Antibody variants against a bacterial ribosomal subunit interface protein

Target sequence: MRVSIAARSFKASNKLQDYATTEVQRLKKYFDNIIDCDIILSYQKENKTCEILLTVYGTVLKAKDQKDDFYKSINSTVNKLEQQVKKYKQKMRKR

Starting antibody Fv: VH: QVQLVQSGAEVKKPGASVKVSCKAFGYTFTYHFIHWVRQAPGQGLEWVGWIHAEFGKINYAQKFQGRVTMTRDTSISTAYMELSRLRSDDTAVYYCARTHIRTGAIDIWGQGTMVTVSS VL: DIQMTQSPSSVSASVGDRVTIACRASESVNKYLNWYQQRPGKAPQLLIYAASNLQSGVPSRFSGSGSGTDFTLTINSLQPEDFATYYCQQYSSLPLTFGGGTKLEIK

The site on the ribosomal subunit interface protein spans loops around Asn33 and Tyr57, strand residues including Ile35, Asp36, Thr59 and Val60, and a helix bearing Tyr88, Lys91 and Met92, followed by Arg95. Numbering is sequential along each chain. All structures and binding effects here come from computation rather than measurement. Each variant is compared with the parent sequence, the best design so far.

1. Problem: Heavy-chain Phe33 rests on target Gly58, Thr59 and Val60, and heavy-chain Arg102 on target Lys91, Met92 and Arg95. Do Phe33→Thr and Arg102→Tyr improve binding? Solution: No, predicted binding stays roughly level, and the parent sequence stands. Thr33 only grazes target Gly58, while Tyr102 meets target Tyr88, Lys91 and Met92. Relief of charge repulsion may offset the lost ring.

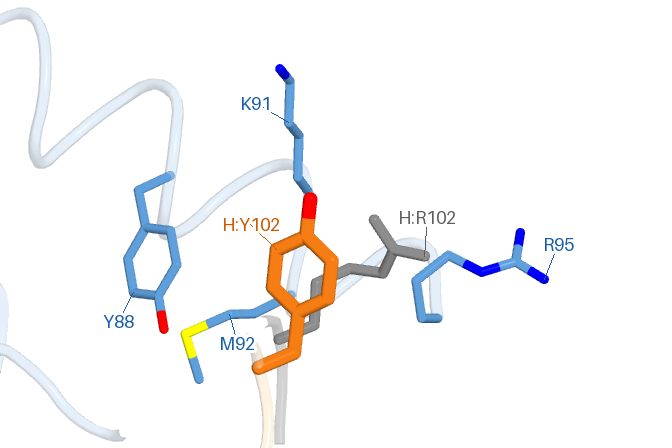
Heavy-chain Arg102→Tyr (old side chain gray, new orange) with target Tyr88, Lys91, Met92 and Arg95 (blue). In every panel, a dashed line is a polar contact in that particular model; a bond that most other predictions lack is treated as absent in the text.

2. Problem: Heavy-chain His52 hydrogen-bonds to target Thr59, and heavy-chain Phe55 touches target Val60 and Lys62. Would His52→Phe with Phe55→Ile bind less well? Solution: No, about as well in the model, and neither is kept. Phe52 touches target Thr59 without that bond, and Ile55 shifts to target Leu53. New polar contacts, including a salt bridge from heavy-chain Glu54 to target Lys62, may compensate.

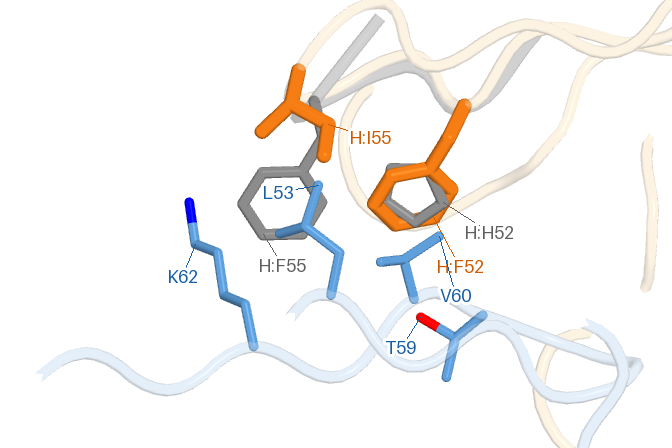
Heavy-chain His52→Phe and Phe55→Ile with target Leu53, Thr59, Val60 and Lys62.

3. Problem: Heavy-chain Phe55 lies against target Val60 and Lys62, and heavy-chain Arg102 near the like-charged target Arg95. Does Phe55→Tyr with Arg102→Phe gain or lose affinity? Solution: It gains predicted affinity and becomes the parent sequence. Tyr55 keeps the same partners, and Phe102 adds target Tyr88. An uncharged residue probably suits this positive patch, though neither mutation is tested alone.

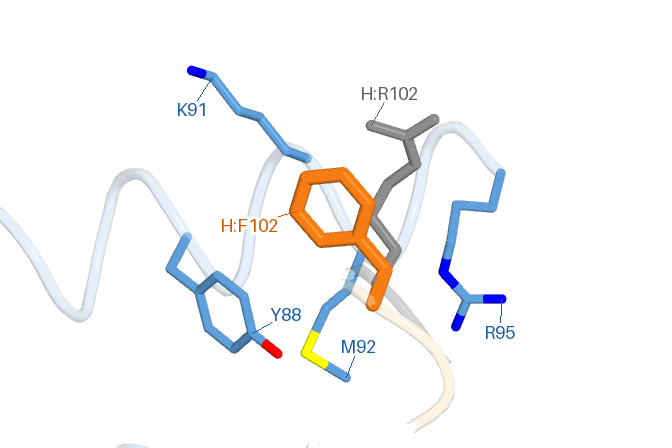
Heavy-chain Arg102→Phe with target Tyr88, Lys91, Met92 and Arg95.

4. Problem: Heavy-chain Asn59 just brushes target Arg2 and Asp36. Is there any benefit from Asn59→Gln? Solution: No predicted benefit and no harm, so Asn59 stays. The longer amide hydrogen-bonds to target Arg2, perhaps merely replacing a bond to water.

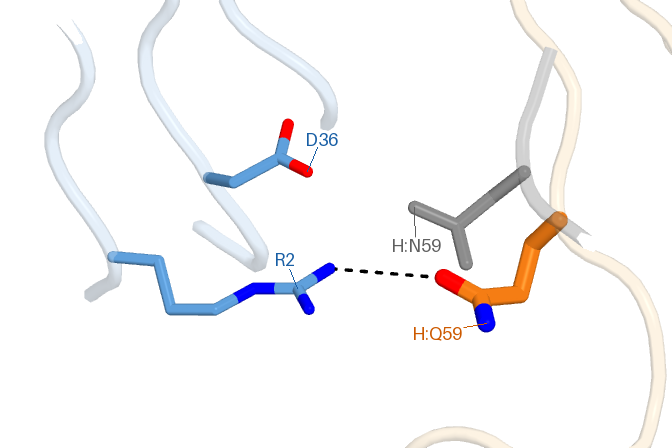
Heavy-chain Asn59→Gln with target Arg2 and Asp36.

5. Problem: Heavy-chain Phe33 covers target Thr55 and Gly58 to Val60, while light-chain Ser92 skims target Asn33 and Ile35. Is the effect of Phe33→Arg with Ser92→Gly positive, negative or null? Solution: Strongly negative in the prediction, and both are dropped. No reliable complex emerges, so contacts cannot be read. Burying a charge and loosening a loop are both possible causes.

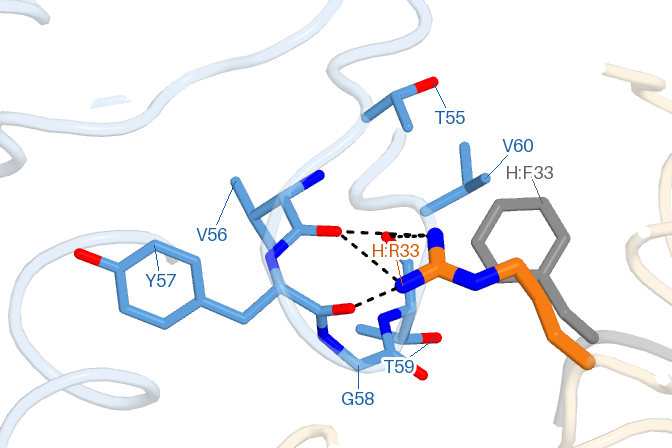
Heavy-chain Phe33→Arg with target Thr55 through Val60.

6. Problem: Heavy-chain Ile101 touches target Thr59 and bonds through its backbone to target Tyr88; heavy-chain Gly104 hardly reaches target Tyr57 and Gly58. Do Ile101→Tyr and Gly104→Gln make the antibody stick better? Solution: Yes, computed binding improves, and both carry forward. Tyr101 adds packing against target Tyr88. Gln104 hydrogen-bonds to the target Tyr57 backbone and fits against target Tyr57, Gly58 and Met92, plausibly filling space that glycine leaves empty.

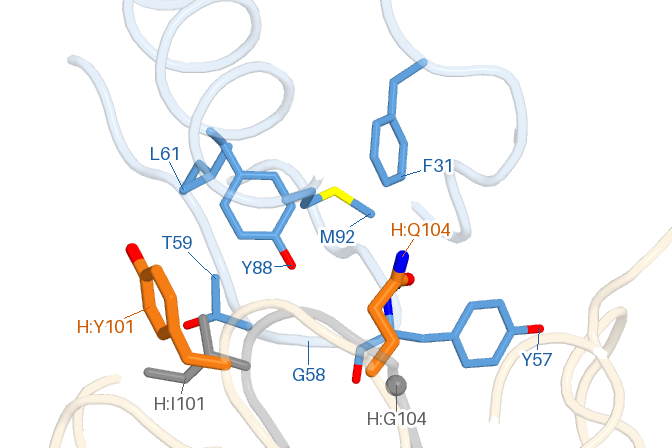
Heavy-chain Ile101→Tyr and Gly104→Gln with target Tyr57, Gly58, Thr59, Tyr88 and Met92.

7. Problem: Heavy-chain Tyr101 contacts target Thr59 and Tyr88, and the light-chain Ser92 backbone bonds to target Tyr57. Would Tyr101→Phe with Ser92→Asn bind less well? Solution: Yes, it is predicted to, and the parent sequence stands. Both new residues keep the old contacts, which leaves the decline unexplained.

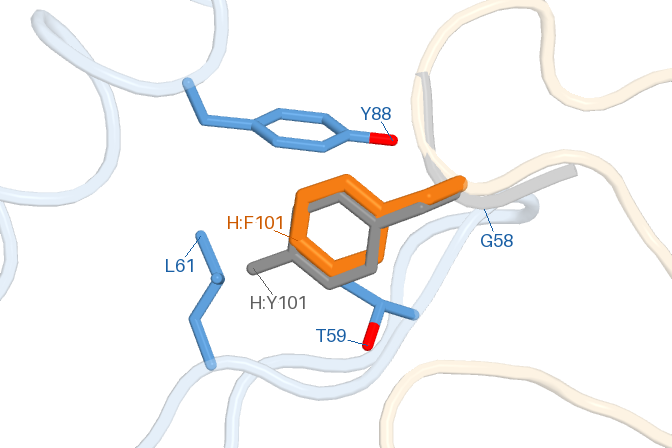
Heavy-chain Tyr101→Phe with target Gly58, Thr59, Leu61 and Tyr88.

8. Problem: Heavy-chain Tyr55 meets target Leu53, Val60 and Lys62, and heavy-chain Tyr101 meets target Thr59 and Tyr88. Does Tyr55→Trp with Tyr101→Pro gain or lose affinity? Solution: Neither; modelled affinity is about unchanged, and the pair is set aside. Trp55 holds the same partners, while Pro101 retains only the backbone bond to target Tyr88. This suggests that an aromatic ring at 101 is dispensable.

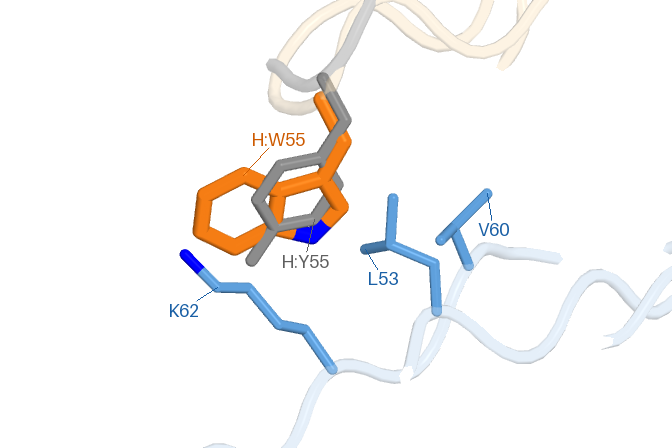
Heavy-chain Tyr55→Trp with target Leu53, Val60 and Lys62.

9. Problem: Heavy-chain Trp50 presses against target Ile35 and Tyr57. Does Trp50→Thr bring any benefit? Solution: None. It is a predicted liability, so Trp50 stays. Threonine makes no lasting target contact, and heavy-chain Gln104 loses its bond to target Tyr57. The small side chain probably cannot span the gap that the indole fills.

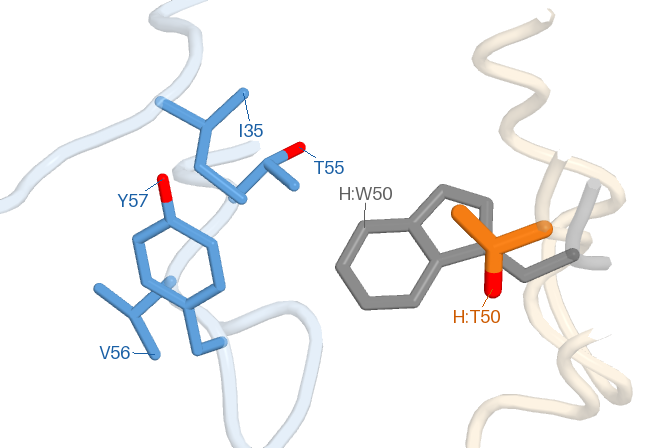
Heavy-chain Trp50→Thr with target Ile35, Thr55, Val56 and Tyr57.

10. Problem: Heavy-chain Phe33 spans target Thr55 and Tyr57 to Val60, while heavy-chain Tyr55 touches target Leu53, Val60 and Lys62. Is the effect of Phe33→Met with Tyr55→Phe positive, negative or null? Solution: Negative by a large computed margin, and neither is kept. Met33 reaches only target Gly58 and Thr59, and Phe55 loses target Leu53. Flexible methionine may replace a flat ring poorly, though the missing hydroxyl at 55 could also matter.

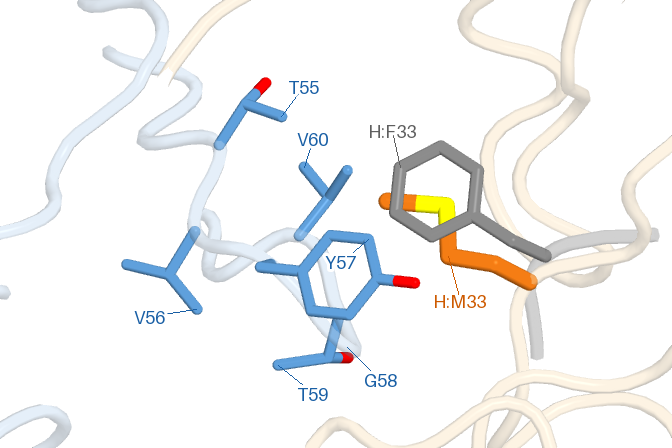
Heavy-chain Phe33→Met with target Thr55 through Val60.

11. Problem: Heavy-chain Gln104 engages target Tyr57, Gly58 and Met92, and light-chain Leu96 touches the same tyrosine. Do Gln104→Tyr and Leu96→Trp improve binding? Solution: No, predicted binding worsens, and both are dropped. Tyr104 lies against target Val56 and Tyr57 without glutamine's hydrogen bond, and Trp96 finds no stable target contact. Two larger rings may crowd this loop.

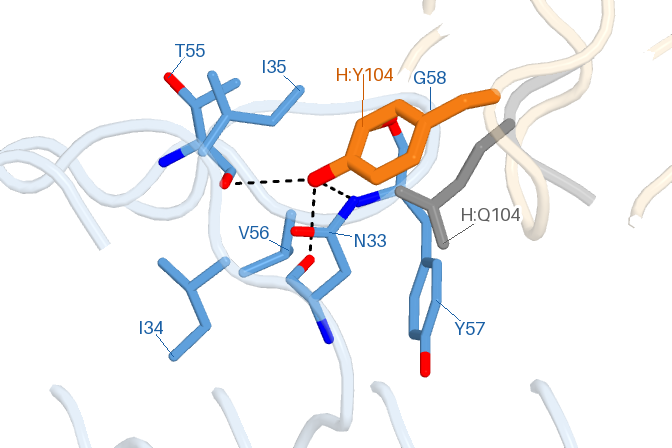
Heavy-chain Gln104→Tyr, with the old binder laid onto the new pose, near target Val56, Tyr57 and Gly58.

12. Problem: Heavy-chain Gln104 and light-chain Leu96 both still contact target Tyr57. Would Gln104→Lys with Leu96→Phe bind less well? Solution: Yes, far less well by prediction, so the parent sequence stands. The modelled placement is too uncertain to assign contacts. A poorly solvated charge or extra bulk might be responsible.

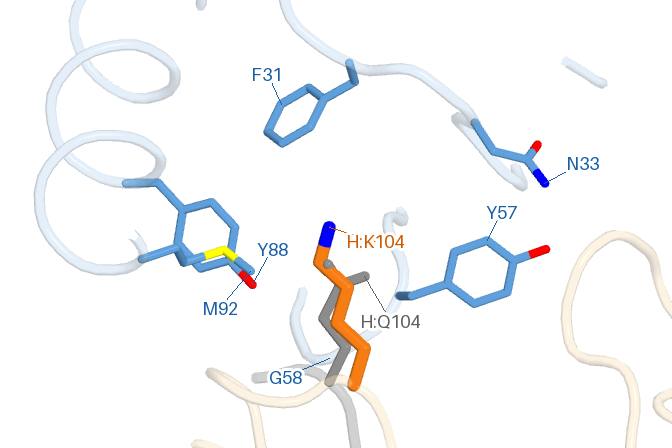
Heavy-chain Gln104→Lys with target Tyr57, Gly58, Tyr88 and Met92.

13. Problem: Heavy-chain Tyr31 bonds to target Thr59 through its backbone. Does Tyr31→Asn gain or lose affinity? Solution: It gains computed affinity and carries forward. Asn31 keeps that bond, heavy-chain Gln104 gains one to the target Gly58 backbone, and heavy-chain Phe33 loses target Val60. The benefit may be indirect, since the contacts at 31 do not explain it.

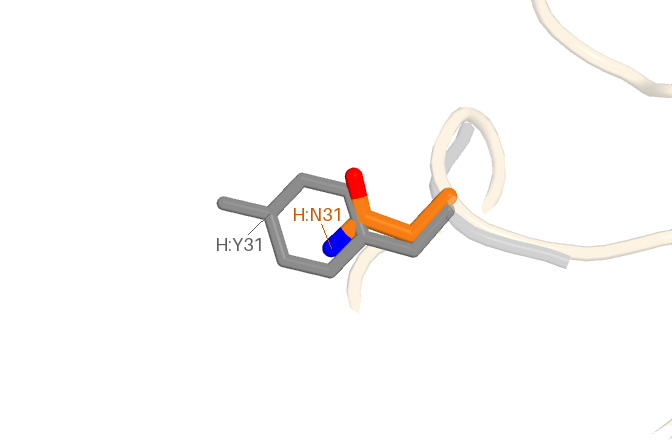
Heavy-chain Tyr31→Asn, with no target residue close enough to draw.

14. Problem: Heavy-chain Tyr101 rests on target Thr59 and Tyr88. Is there any benefit from Tyr101→Ile? Solution: Yes, a predicted benefit, and isoleucine returns to the parent sequence. It keeps both contacts and the backbone bond to target Tyr88. No new contact accounts for the gain, although the smaller, branched side chain may fit more easily.

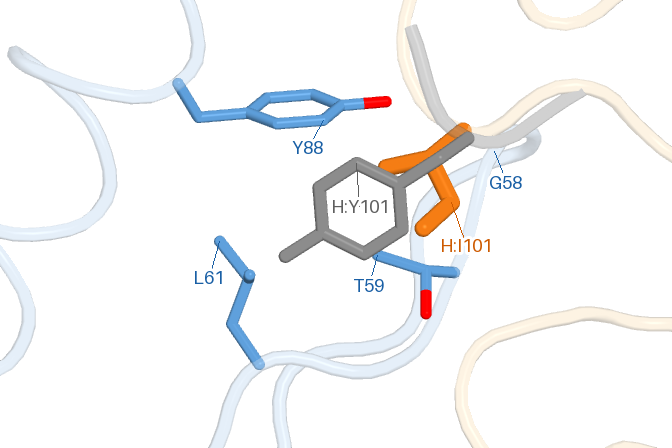
Heavy-chain Tyr101→Ile with target Gly58, Thr59, Leu61 and Tyr88.

15. Problem: Heavy-chain Phe102 lies along target Tyr88, Lys91 and Met92. Is the effect of Phe102→Gln positive, negative or null? Solution: Essentially null in the model, so Phe102 stays. Gln102 touches target Lys91 and Arg95. Avoiding positive charge may therefore matter more here than having a ring.

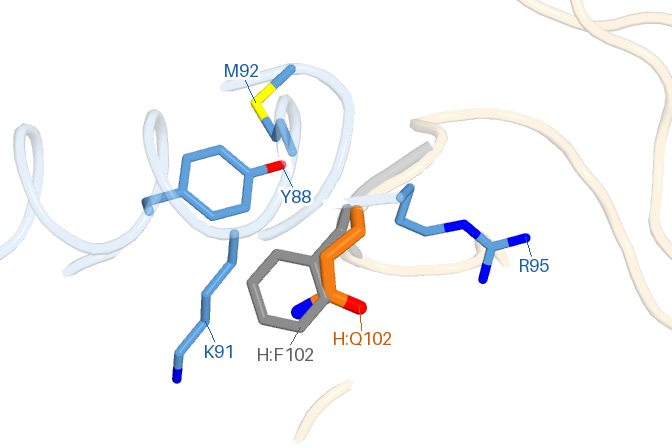
Heavy-chain Phe102→Gln with target Tyr88, Lys91, Met92 and Arg95.

16. Problem: Heavy-chain His100 makes glancing contact with target Gly58 and Arg95. Does His100→Asn tighten binding? Solution: No, expected binding stays roughly where it is, and His100 remains. Asn100 only brushes target Gly58, so neither side chain seems to contribute much directly.

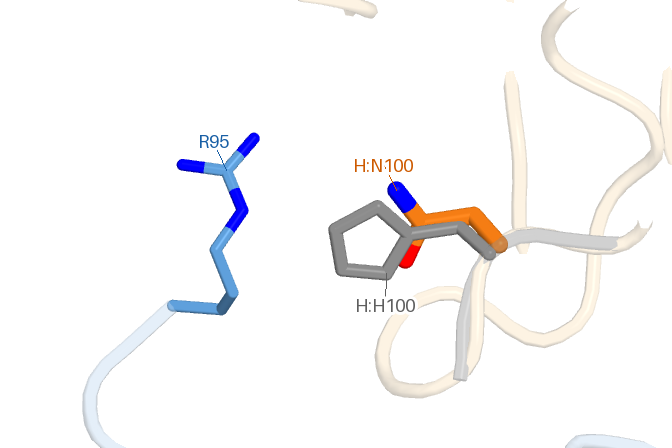
Heavy-chain His100→Asn with target Arg95.

17. Problem: Heavy-chain Gln104 nestles against target Tyr57, Gly58 and Met92. Would Gln104→Gly bind less well? Solution: Yes, the predicted loss is large, and Gln104 stays. Glycine scarcely reaches the target, and light-chain Ser93 and Leu94 lose their backbone bonds to target Tyr57. Glutamine probably fills a gap and steadies that tyrosine against the light chain, which would also explain the gain in variant 6.

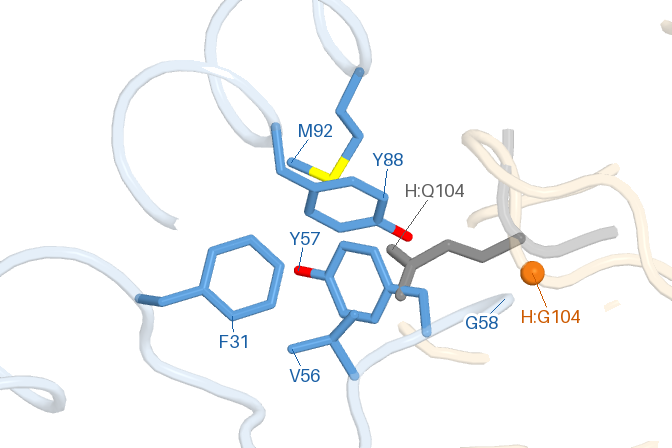
Heavy-chain Gln104→Gly with target Tyr57, Gly58, Tyr88 and Met92.

The best design is variant 14, which differs from the start by heavy-chain Tyr31→Asn, Phe55→Tyr, Arg102→Phe and Gly104→Gln. It is predicted to bind far better, with a confidently modelled interface.

Final sequence: VH: QVQLVQSGAEVKKPGASVKVSCKAFGYTFTNHFIHWVRQAPGQGLEWVGWIHAEYGKINYAQKFQGRVTMTRDTSISTAYMELSRLRSDDTAVYYCARTHIFTQAIDIWGQGTMVTVSS VL: DIQMTQSPSSVSASVGDRVTIACRASESVNKYLNWYQQRPGKAPQLLIYAASNLQSGVPSRFSGSGSGTDFTLTINSLQPEDFATYYCQQYSSLPLTFGGGTKLEIK

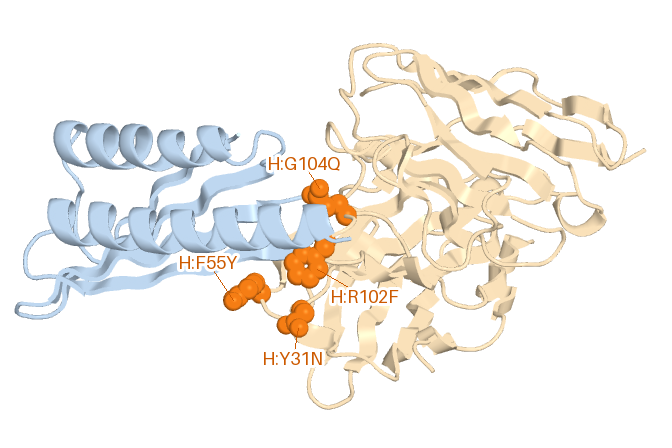
The final complex, with the target pale blue, the binder pale orange and side chains that differ from the start as orange spheres.

The predictions favor a binder that encloses target Tyr57, Gly58 and Thr59. Single mutations support glutamine at heavy-chain 104 and tryptophan at 50, while paired mutations suggest keeping phenylalanine at 33. Light-chain residues 91 to 94 and Leu96 surround target Tyr57 with packing and backbone hydrogen bonds. Heavy-chain Lys57 forms salt bridges with target Asp36 and Asp38, though no variant tests their value.

Elsewhere on the heavy chain, the predictions prefer asparagine at 31 and isoleucine at 101 over tyrosine. They accommodate tyrosine at 55 and appear to favor an uncharged residue at 102, beside target Lys91 and Arg95. They argue against shrinking heavy-chain 50 or 104 and, on the less certain evidence of paired mutations, against positive charge at heavy-chain 33 or 104 and extra rings crowding target Tyr57.